Mutations at an antibody interface with a bacterial ABM domain-containing protein

The target is an ABM domain-containing protein from bacteria, and the binder is an antibody Fv made of a heavy and a light variable domain. All the structures here are models, and every verdict on whether a mutation helps, hurts or leaves binding alone is also a calculation, not a laboratory measurement.

Target sequence: MKWLEVIKLRSAGKDSPLLEELLLSIDKFNQRGLVEMKTFHHSALESDWSIHLHWESERPQQNGSSFGLRLAQAFKEFGLVDHSIWIEEEK

Starting design, heavy then light: VH: QVHLQQSGAELMKPGASVKISCKATGYTLIRSPIEWVKQRPGHGLEWLGEINPFDGETHYNEKFKGKATFTTDTSSNTAYMQLSSLTSEDSAVYYCSRLDNRRHDAYWGQGTSVTVSS VL: DIVMTQATPSIPVTPGESVSISCRSNKSLEKSDRKRFFYWFLQRPGQSPRLLIFRVTNRYSGVPDRFSGSGSGTAFTLRISRVEAADVGIYFCLQTFTVPLTFGAGTKLELK

Structure prediction before any mutation:
């Protein structure tokens, strides 16, 4: 089953080297069942980011993957975080 | 260059415990789960379990319940597996492995021979 | 659990022959992109396993084109054309879609 985990961040400030390191390093992470990962910045708001984790697993994790929950928690040190799970509609 | 370097061969007595190390170079250990695999002569490869250094989450193969314990030390970039209450059935070559289904890479340590003798 | 079955434990070959090695799963790997969780490995005598094929059909970097993978659903095949002496060893399939991760029992390729 394909499902999408979305982590949105509105950072508290631009001068956080730890946040920049985390954002640059996210693509280097590997997790079993994680088939694609993309990081987006908001088109207008410099403080806003969206991280998309694309999963293939037997069942979606309704409240988030263990990896996604830990990542979302790590981002909370830098600002406001929204964490949501999306299921691909079957055709 | 990703490389997994395991500790050397161990000769052990029954009932003892042994700890095998797996040092990663070429990447930061926290970025990927580590798999542990057992191979006895003529028995193929058996998955013992995995540890995710990012969150400490472990999955153990139920067939080997209580035999192995996985830990990591991110400061030394090293994963560990401890085998407890050794018997002759624990005599095998043990591998650590990093499998990446997104980048389609697989890396294996060189193996650690554990011999349990009377 | 997903069980991976390699029914043939050993295949004797003469150099220059072509050979096929089979692996079957008890559950389908076809739906969605589950084939990305299927691999073929070679373990030469005294060595660690080496990746040959990922995603059922894709050769890993440095693997000669005489190795090819095929299959879908529950049935997978590794074909080796023009077998060489260096190809001897044990060939394993592996699935990583679900825990426990499971290997086929292996198929040993031997020179006659």
């Amino acid at each position: 089953m394909k499902w999408l985990e979305v982590i949105k961040l509105r950072s508290a400030g631009k001068d956080s080297p730890l946040l920049e390191e985390l954002l640059l390093s996210i693509d280097k992470f590997n997790q079993r069942g994680l088939v694609e990962m993309k990081t987006f910045h908001h088109s207008a708001l410099e403080s806003d980011w969206s991280i998309h984790l694309h999963w293939e697993s037997e069942r979606p994790q309704q409240n988030g993957s263990s990896f996604g929950l830990r990542l979302a928690q790590a981002f909370k040190e830098f600002g406001l975080v929204d964490h949501s799970i999306w299921i691909e509609e079957e055709k | 260059q990703v490389h997994l370097q395991q500790s050397g061969a161990e000769l052990m007595k029954p009932g003892a415990s042994v700890k095998i190390s797996c040092k990663a170079t070429g990447y930061t250990l926290i970025r990927s789960p580590i798999e542990w695999v057992k191979q006895r002569p003529g028995h193929g490869l058996e998955w013992l379990g995995e540890i995710n250094p990012f969150d400490g989450e472990t999955h153990y193969n139920e067939k080997f319940k209580g035999k192995a314990t996985f830990t990591t030390d991110t400061s030394s970039n090293t994963a560990y597996m401890q085998l407890s209450s050794l018997t002759s059935e624990d005599s095998a070559v043990y591998y650590c492995s990093r499998l990446d289904n997104r980048r389609h890479d697989a890396y294996w340590g060189q193996g650690t021979s554990v011999t349990v003798s009377s | 659990d997903i069980v991976m079955t390699q029914a043939t434990p050993s295949i004797p070959v003469t150099p220059g022959e072509s050979v096929s090695i089979s692996c079957r799963s008890n559950k389908s790997l076809e739906k969605s992109d589950r084939k990305r969780f299927f691999y073929w490995f070679l373990q030469r005598p005294g060595q660690s396993p080496r990746l040959l094929i990922f995603r059922v059909t894709n050769r890993y970097s440095g693997v000669p084109d005489r190795f090819s993978g095929s299959g879908s659903g529950t049935a997978f095949t590794l074909r080796i054309s023009r077998v060489e002496a260096a190809d001897v060893g044990i060939y394993f399939c592996l699935q990583t879609f679900t825990v426990p991760l499971t290997f086929g029992a292996g198929t040993k390729l031997e020179l006659k």

Residues are numbered sequentially along each chain as shown. In the starting model, the heavy chain covers the target's loop from F29 to L34 and the helix residues beside it. Heavy E50 forms a salt bridge with the target's R32, heavy F54 rests on F29, F67 and R70, and heavy R102 and R103 both pair with D27. The light chain sits to one side, over strand residues such as V35 and E56, with light F37 and F97 supplying aromatic surface. This design is the first current lead.

The first candidate carries S32H in the heavy chain. S32, in CDR-H1, hydrogen-bonds to the target's N30 and lies against it. The mutation is predicted to destabilize the complex, so the lead stays as it was. H32 still rests on N30 but loses the hydrogen bond, and heavy L99 loses its backbone hydrogen bond to the same residue. Histidine is much larger than serine and may crowd this spot.

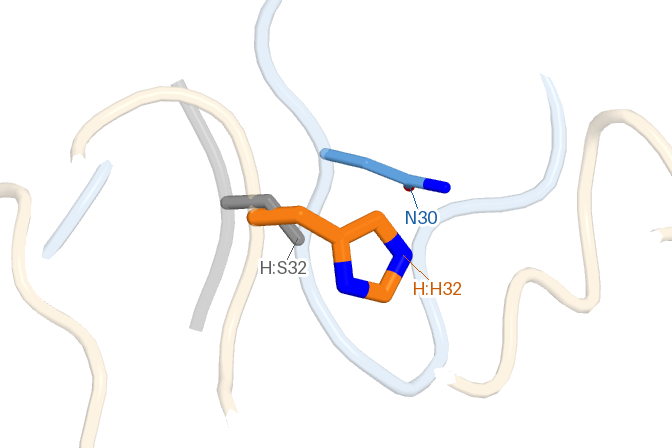
Heavy S32H beside the target's N30, with the old side chain in gray, the new one in orange and the target in blue. The close-ups each come from a single predicted structure, whose polar contacts are dashed; the discussion ignores those that don't recur across predictions.

The next candidate combines heavy N101W with light R36Q and V99I. N101 only grazes the target's loop from N30 to V35, R36 lies against V35, and V99 has slight contact with R32. Predicted binding is reduced, and the lead is kept. W101 now covers Q31 and R32 and makes a backbone hydrogen bond to N30, but Q36 has no lasting contact with the target, and heavy R102 no longer rests on E36. The shorter, uncharged glutamine may cost something, though the three mutations cannot be separated.

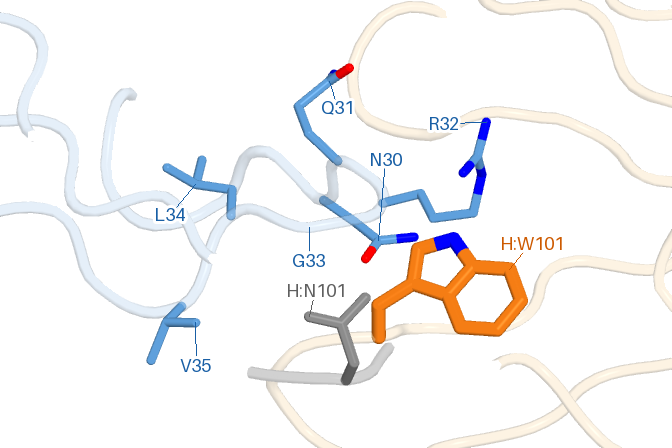
Heavy N101W against the target's loop residues N30, Q31, R32, G33 and L34, and V35.

D55L follows, in CDR-H2 of the heavy chain. D55 hydrogen-bonds to the target's S66, lies against R70 and makes a backbone hydrogen bond to R70. With leucine there, the model predicts improved binding, and this candidate becomes the current lead. L55 spreads over S66, F67 and R70, while heavy F54 takes up a backbone hydrogen bond to R70 and heavy E57 a hydrogen bond to S66. A nonpolar side chain probably suits F67 better than a charged one.

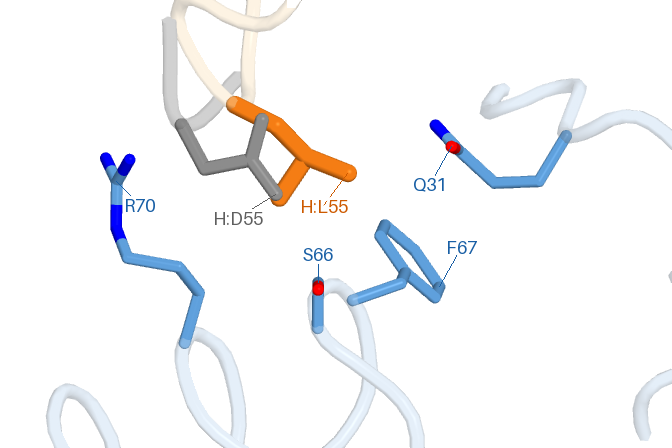
Heavy D55L near the target's Q31, S66, F67 and R70.

In the light chain, F97H changes a CDR-L3 residue whose ring rests on the target's E56, S57 and E58. This candidate is predicted to bind less well than the lead, which is unchanged. H97 keeps only slight contact with E56. The smaller, more polar ring probably gives up much of phenylalanine's nonpolar contact.

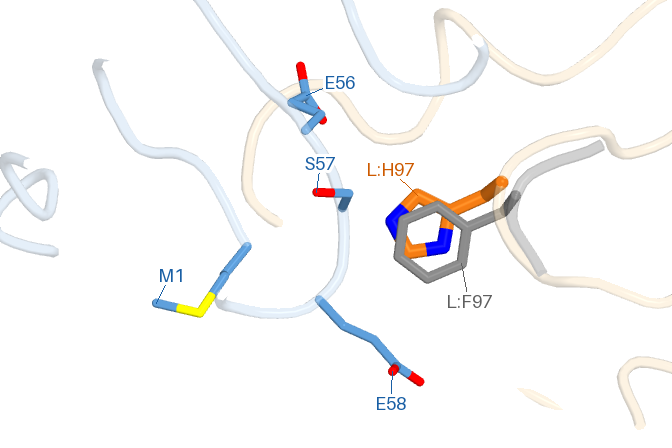
Light F97H with the target's M1, E56, S57 and E58.

Another candidate joins heavy S32H/D100A with light D33L. S32 hydrogen-bonds to N30, D100 lies against N30, and light D33 touches the target's E56, a residue of the same charge. The complex is predicted to be strongly destabilized, and the lead stands. The model cannot place any of the three new side chains reliably, so there are no contacts from which to argue. S32H alone was already unfavorable, but the shares of the other two remain unknown.

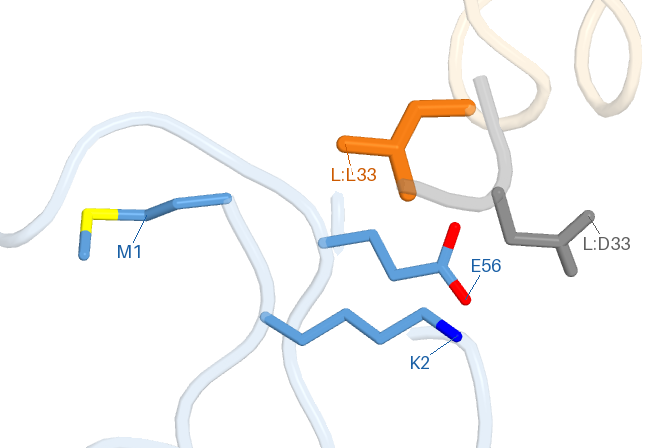
Light D33L in the region of the target's M1, K2 and E56.

R102S alters a heavy-chain residue in CDR-H3 with many partners. R102 forms salt bridges with the target's D27 and E36, hydrogen-bonds to the backbone of D27 and F29, and lies along V35, E36 and M37. Predicted binding is reduced, and the lead does not change. S102 retains only its contact with V35. Serine is too short and has no charge to offer the two acids, which is the likely reason.

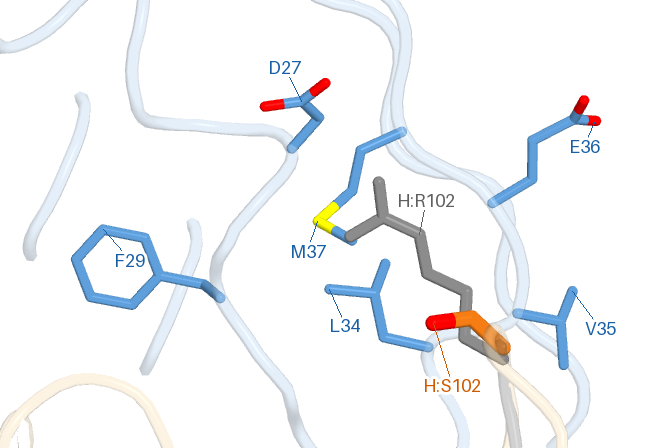
Heavy R102S among the target's D27, F29, L34, V35, E36 and M37.

Light F37I replaces an aromatic residue in CDR-L1 that rests on the target's G33 and E56. The candidate is predicted to be less stable than the lead, which is retained. I37 touches G33, V35 and E56 only lightly, and light R36 loses its place on V35. A few heavy-chain contacts appear, including one from N101 to the backbone of G33, but they do not make up the difference. Isoleucine probably offers too little surface here.

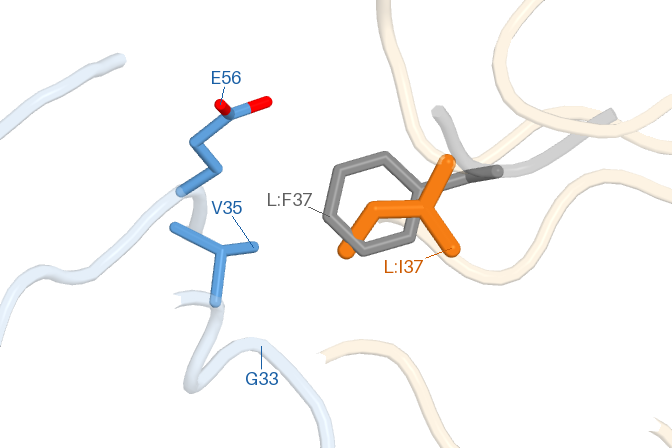
Light F37I facing the target's G33, V35 and E56.

A triple candidate brings together heavy R31Q/L55T and light T96S. R31 rests on the target's K28 and F29 despite sharing K28's charge, and shares a backbone hydrogen bond with N30. L55 covers S66, F67 and R70, and T96 just reaches R32. Predicted binding is improved, and all three mutations are carried forward in the new lead. Q31 keeps K28 and the backbone hydrogen bond, T55 keeps S66 and F67, and S96 behaves much like the threonine before it. Removing the positive charge beside K28 may contribute, but the gain belongs to the set.

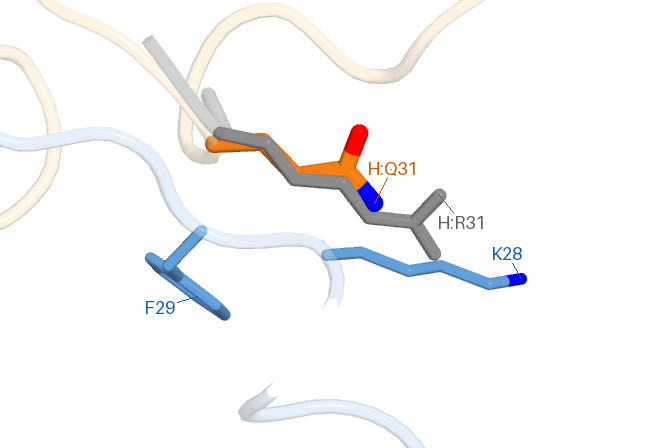
Heavy R31Q close to the target's K28 and F29.

Light F97R returns to the CDR-L3 phenylalanine that rests on E56, S57 and E58. The complex is predicted to be strongly destabilized, and the lead is kept. R97 brushes M1, R32, E56 and S57 without settling on any of them. Although two acids are close by, no salt bridge forms in the model, and the loss of the aromatic surface is the likely cost.

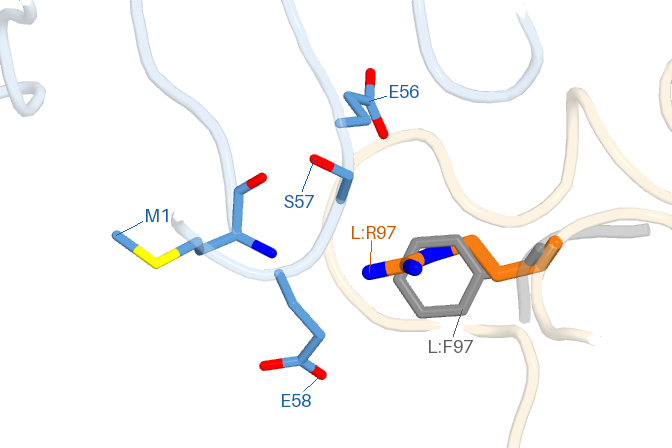
Light F97R alongside the target's M1, E56, S57 and E58.

Light L101Q changes another CDR-L3 residue, one that has only slight contact with the target's R32. Predicted binding is unchanged, and the lead stays in place. Q101 does gain a hydrogen bond to R32, and heavy E35 adds a salt bridge to the same arginine. The contacts do not explain why these additions bring no predicted benefit.

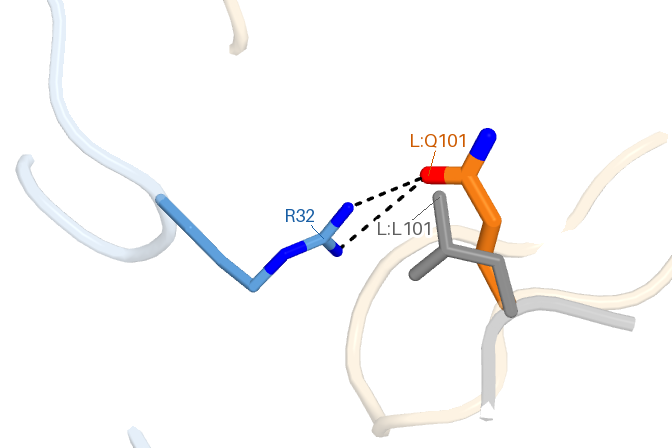
Light L101Q next to the target's R32.

Heavy I30V/D100L is then combined with light S32R. I30 lies against the target's F29, D100 against N30, and light S32 against K2. This candidate is predicted to be far worse than the lead, which remains. V30 and L100 keep their contacts, whereas light R32 leaves K2 and only grazes E56. Two hydrogen bonds to N30, from heavy S32 and from the backbone of heavy L99, also disappear. Arginine may be repelled by K2, which has the same charge, but the mutations were not tested apart.

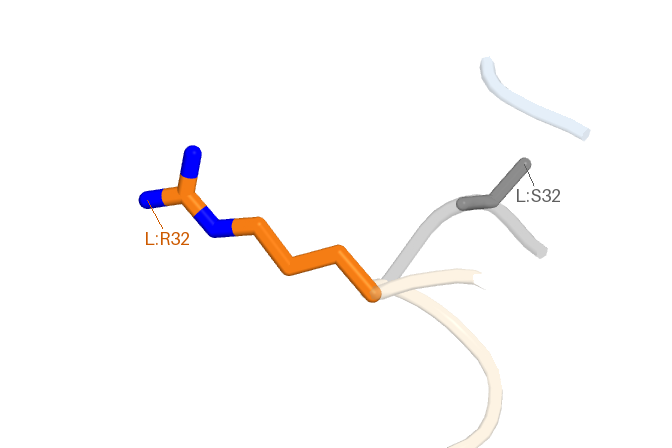
Light S32R, with the old binder laid onto the new pose and no target residue close enough to be drawn.

Heavy Q31Y is a single mutation in CDR-H1, where Q31 rests on K28 and shares a backbone hydrogen bond with N30. The mutation is predicted to stabilize the complex, and Y31 enters the current lead. The tyrosine reaches S25, K28 and F29 and keeps the backbone hydrogen bond, while heavy E57 loses its contact with S66. A broad aromatic side chain probably makes better use of F29 and the neighboring K28.

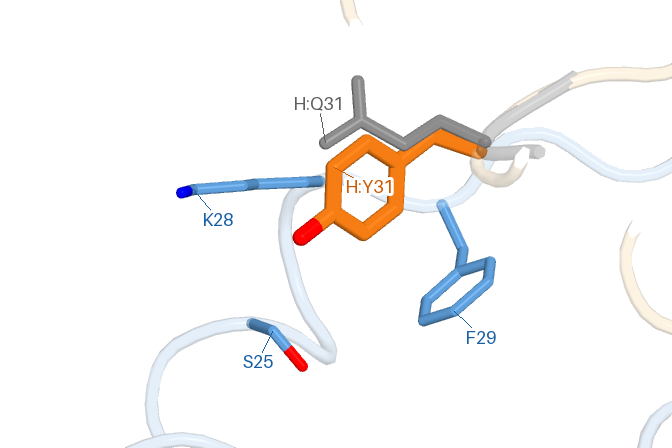
Heavy Q31Y over the target's S25, K28 and F29.

The heavy-chain triple I30V/Y31R/R103Q changes that same patch. I30 touches F29 lightly, Y31 rests on S25, K28 and F29, and R103 forms a salt bridge with D27 and hydrogen-bonds to its backbone. Predicted binding is greatly reduced, and the lead is untouched. R31 again sits beside the like-charged K28, and Q103 has no lasting contact with the target. The lost charge pairing with D27 and the returned repulsion at K28 are both plausible causes, and this candidate cannot rank them.

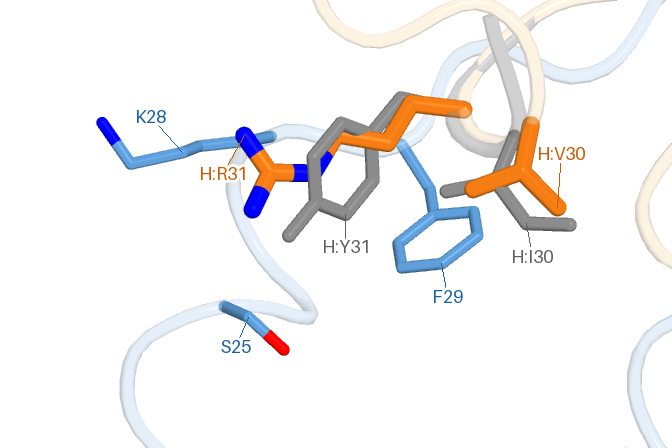
Heavy Y31R and I30V around the target's S25, K28 and F29.

Light D33I, in CDR-L1, replaces an aspartate with slight contact to K2, V35 and E56. The mutation is predicted to destabilize the complex, so the lead holds. I33 actually touches more, resting on M1, K2 and E56. The added contact is evidently not enough, perhaps because isoleucine cannot offer a negative charge to K2.

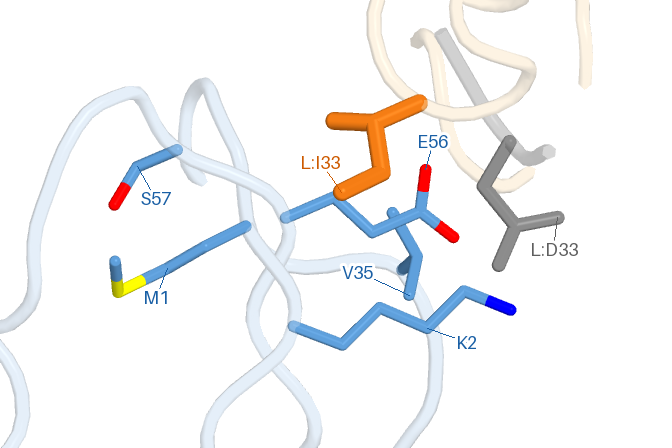
Light D33I with the target's M1, K2, V35, E56 and S57.

Heavy P33H affects a CDR-H1 proline that lightly touches N30 and Q31. Predicted binding is reduced, and the proline stays in the lead. H33 rests on N30, Q31 and R32 and hydrogen-bonds to the backbone of N30, while the light chain loses the R34 salt bridge and the F97 contact at E56. The contacts at H33 do not explain the result. Losing proline's rigidity is one possibility.

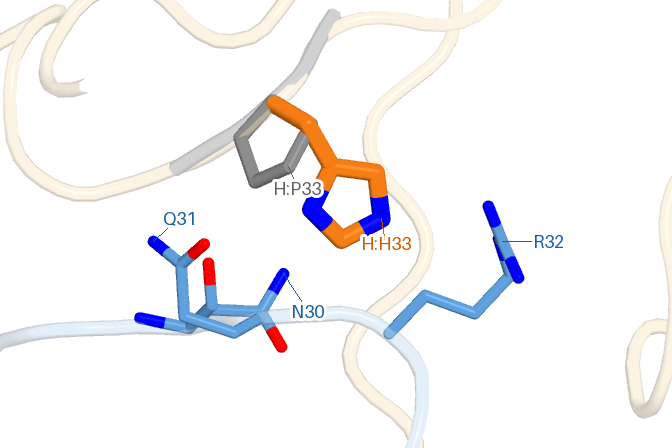
Heavy P33H near the target's N30, Q31 and R32.

Light R34H removes a CDR-L1 arginine that lies against E56 and forms a salt bridge with it. Predicted binding is unchanged, and the lead keeps its arginine. H34 makes only slight contact with M1 and E56, and light F97 also loses its contact with E56. In this model, then, the salt bridge seems to add little.

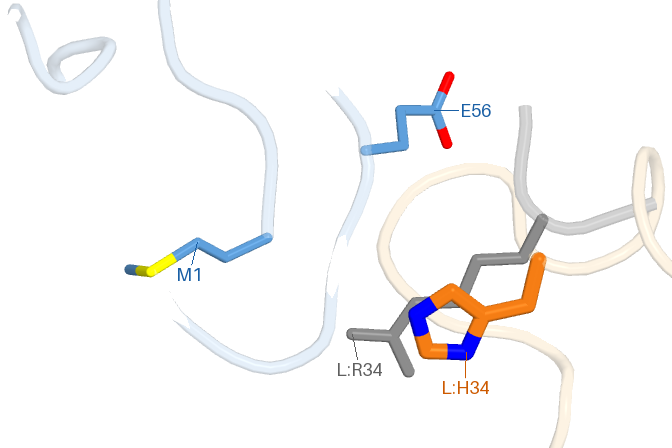
Light R34H beside the target's M1 and E56.

The overall best design is therefore the lead carrying Y31 and T55 in the heavy chain and S96 in the light chain. It is predicted to bind far better than the starting design.

Final design, heavy then light: VH: QVHLQQSGAELMKPGASVKISCKATGYTLIYSPIEWVKQRPGHGLEWLGEINPFTGETHYNEKFKGKATFTTDTSSNTAYMQLSSLTSEDSAVYYCSRLDNRRHDAYWGQGTSVTVSS VL: DIVMTQATPSIPVTPGESVSISCRSNKSLEKSDRKRFFYWFLQRPGQSPRLLIFRVTNRYSGVPDRFSGSGSGTAFTLRISRVEAADVGIYFCLQSFTVPLTFGAGTKLELK

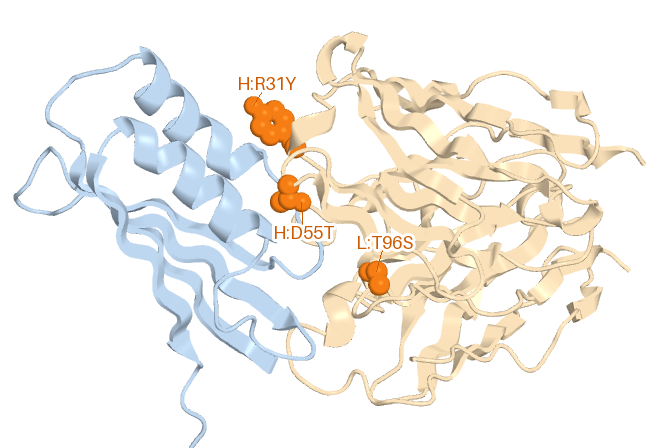
The whole final complex, with the target in pale blue, the binder in pale orange and the side chains that differ from the start as orange spheres.

The predictions favor a binder that grips the target's F29 to L34 loop with the heavy chain and supports it from the light chain. Heavy position 31 wants an aromatic side chain over K28 and F29, as tyrosine beats glutamine there in a direct comparison. Arginine at 31 looks poor beside K28, though it was only ever exchanged together with other mutations. Heavy position 32 wants a small polar residue that can hydrogen-bond to N30, and histidine is best avoided. Proline is favored at heavy 33. At heavy 55, leucine is favored over aspartate, and threonine is at least compatible with a further gain.

Heavy position 102 needs a long, positively charged side chain for D27 and the strand beyond it. R103 probably matters for the same acid, but its replacement was never isolated. On the light chain, positions 37 and 97 want phenylalanine, and smaller or charged substitutes are predicted to cost binding. Aspartate is favored at light 33, while light 34 and 101 tolerate change. Heavy E50, N52 and F54 keep their contacts in the final model but were never varied, so their importance is untested. Added contacts alone are a weak guide, since H33 and I33 both gained them and were still predicted to bind less well.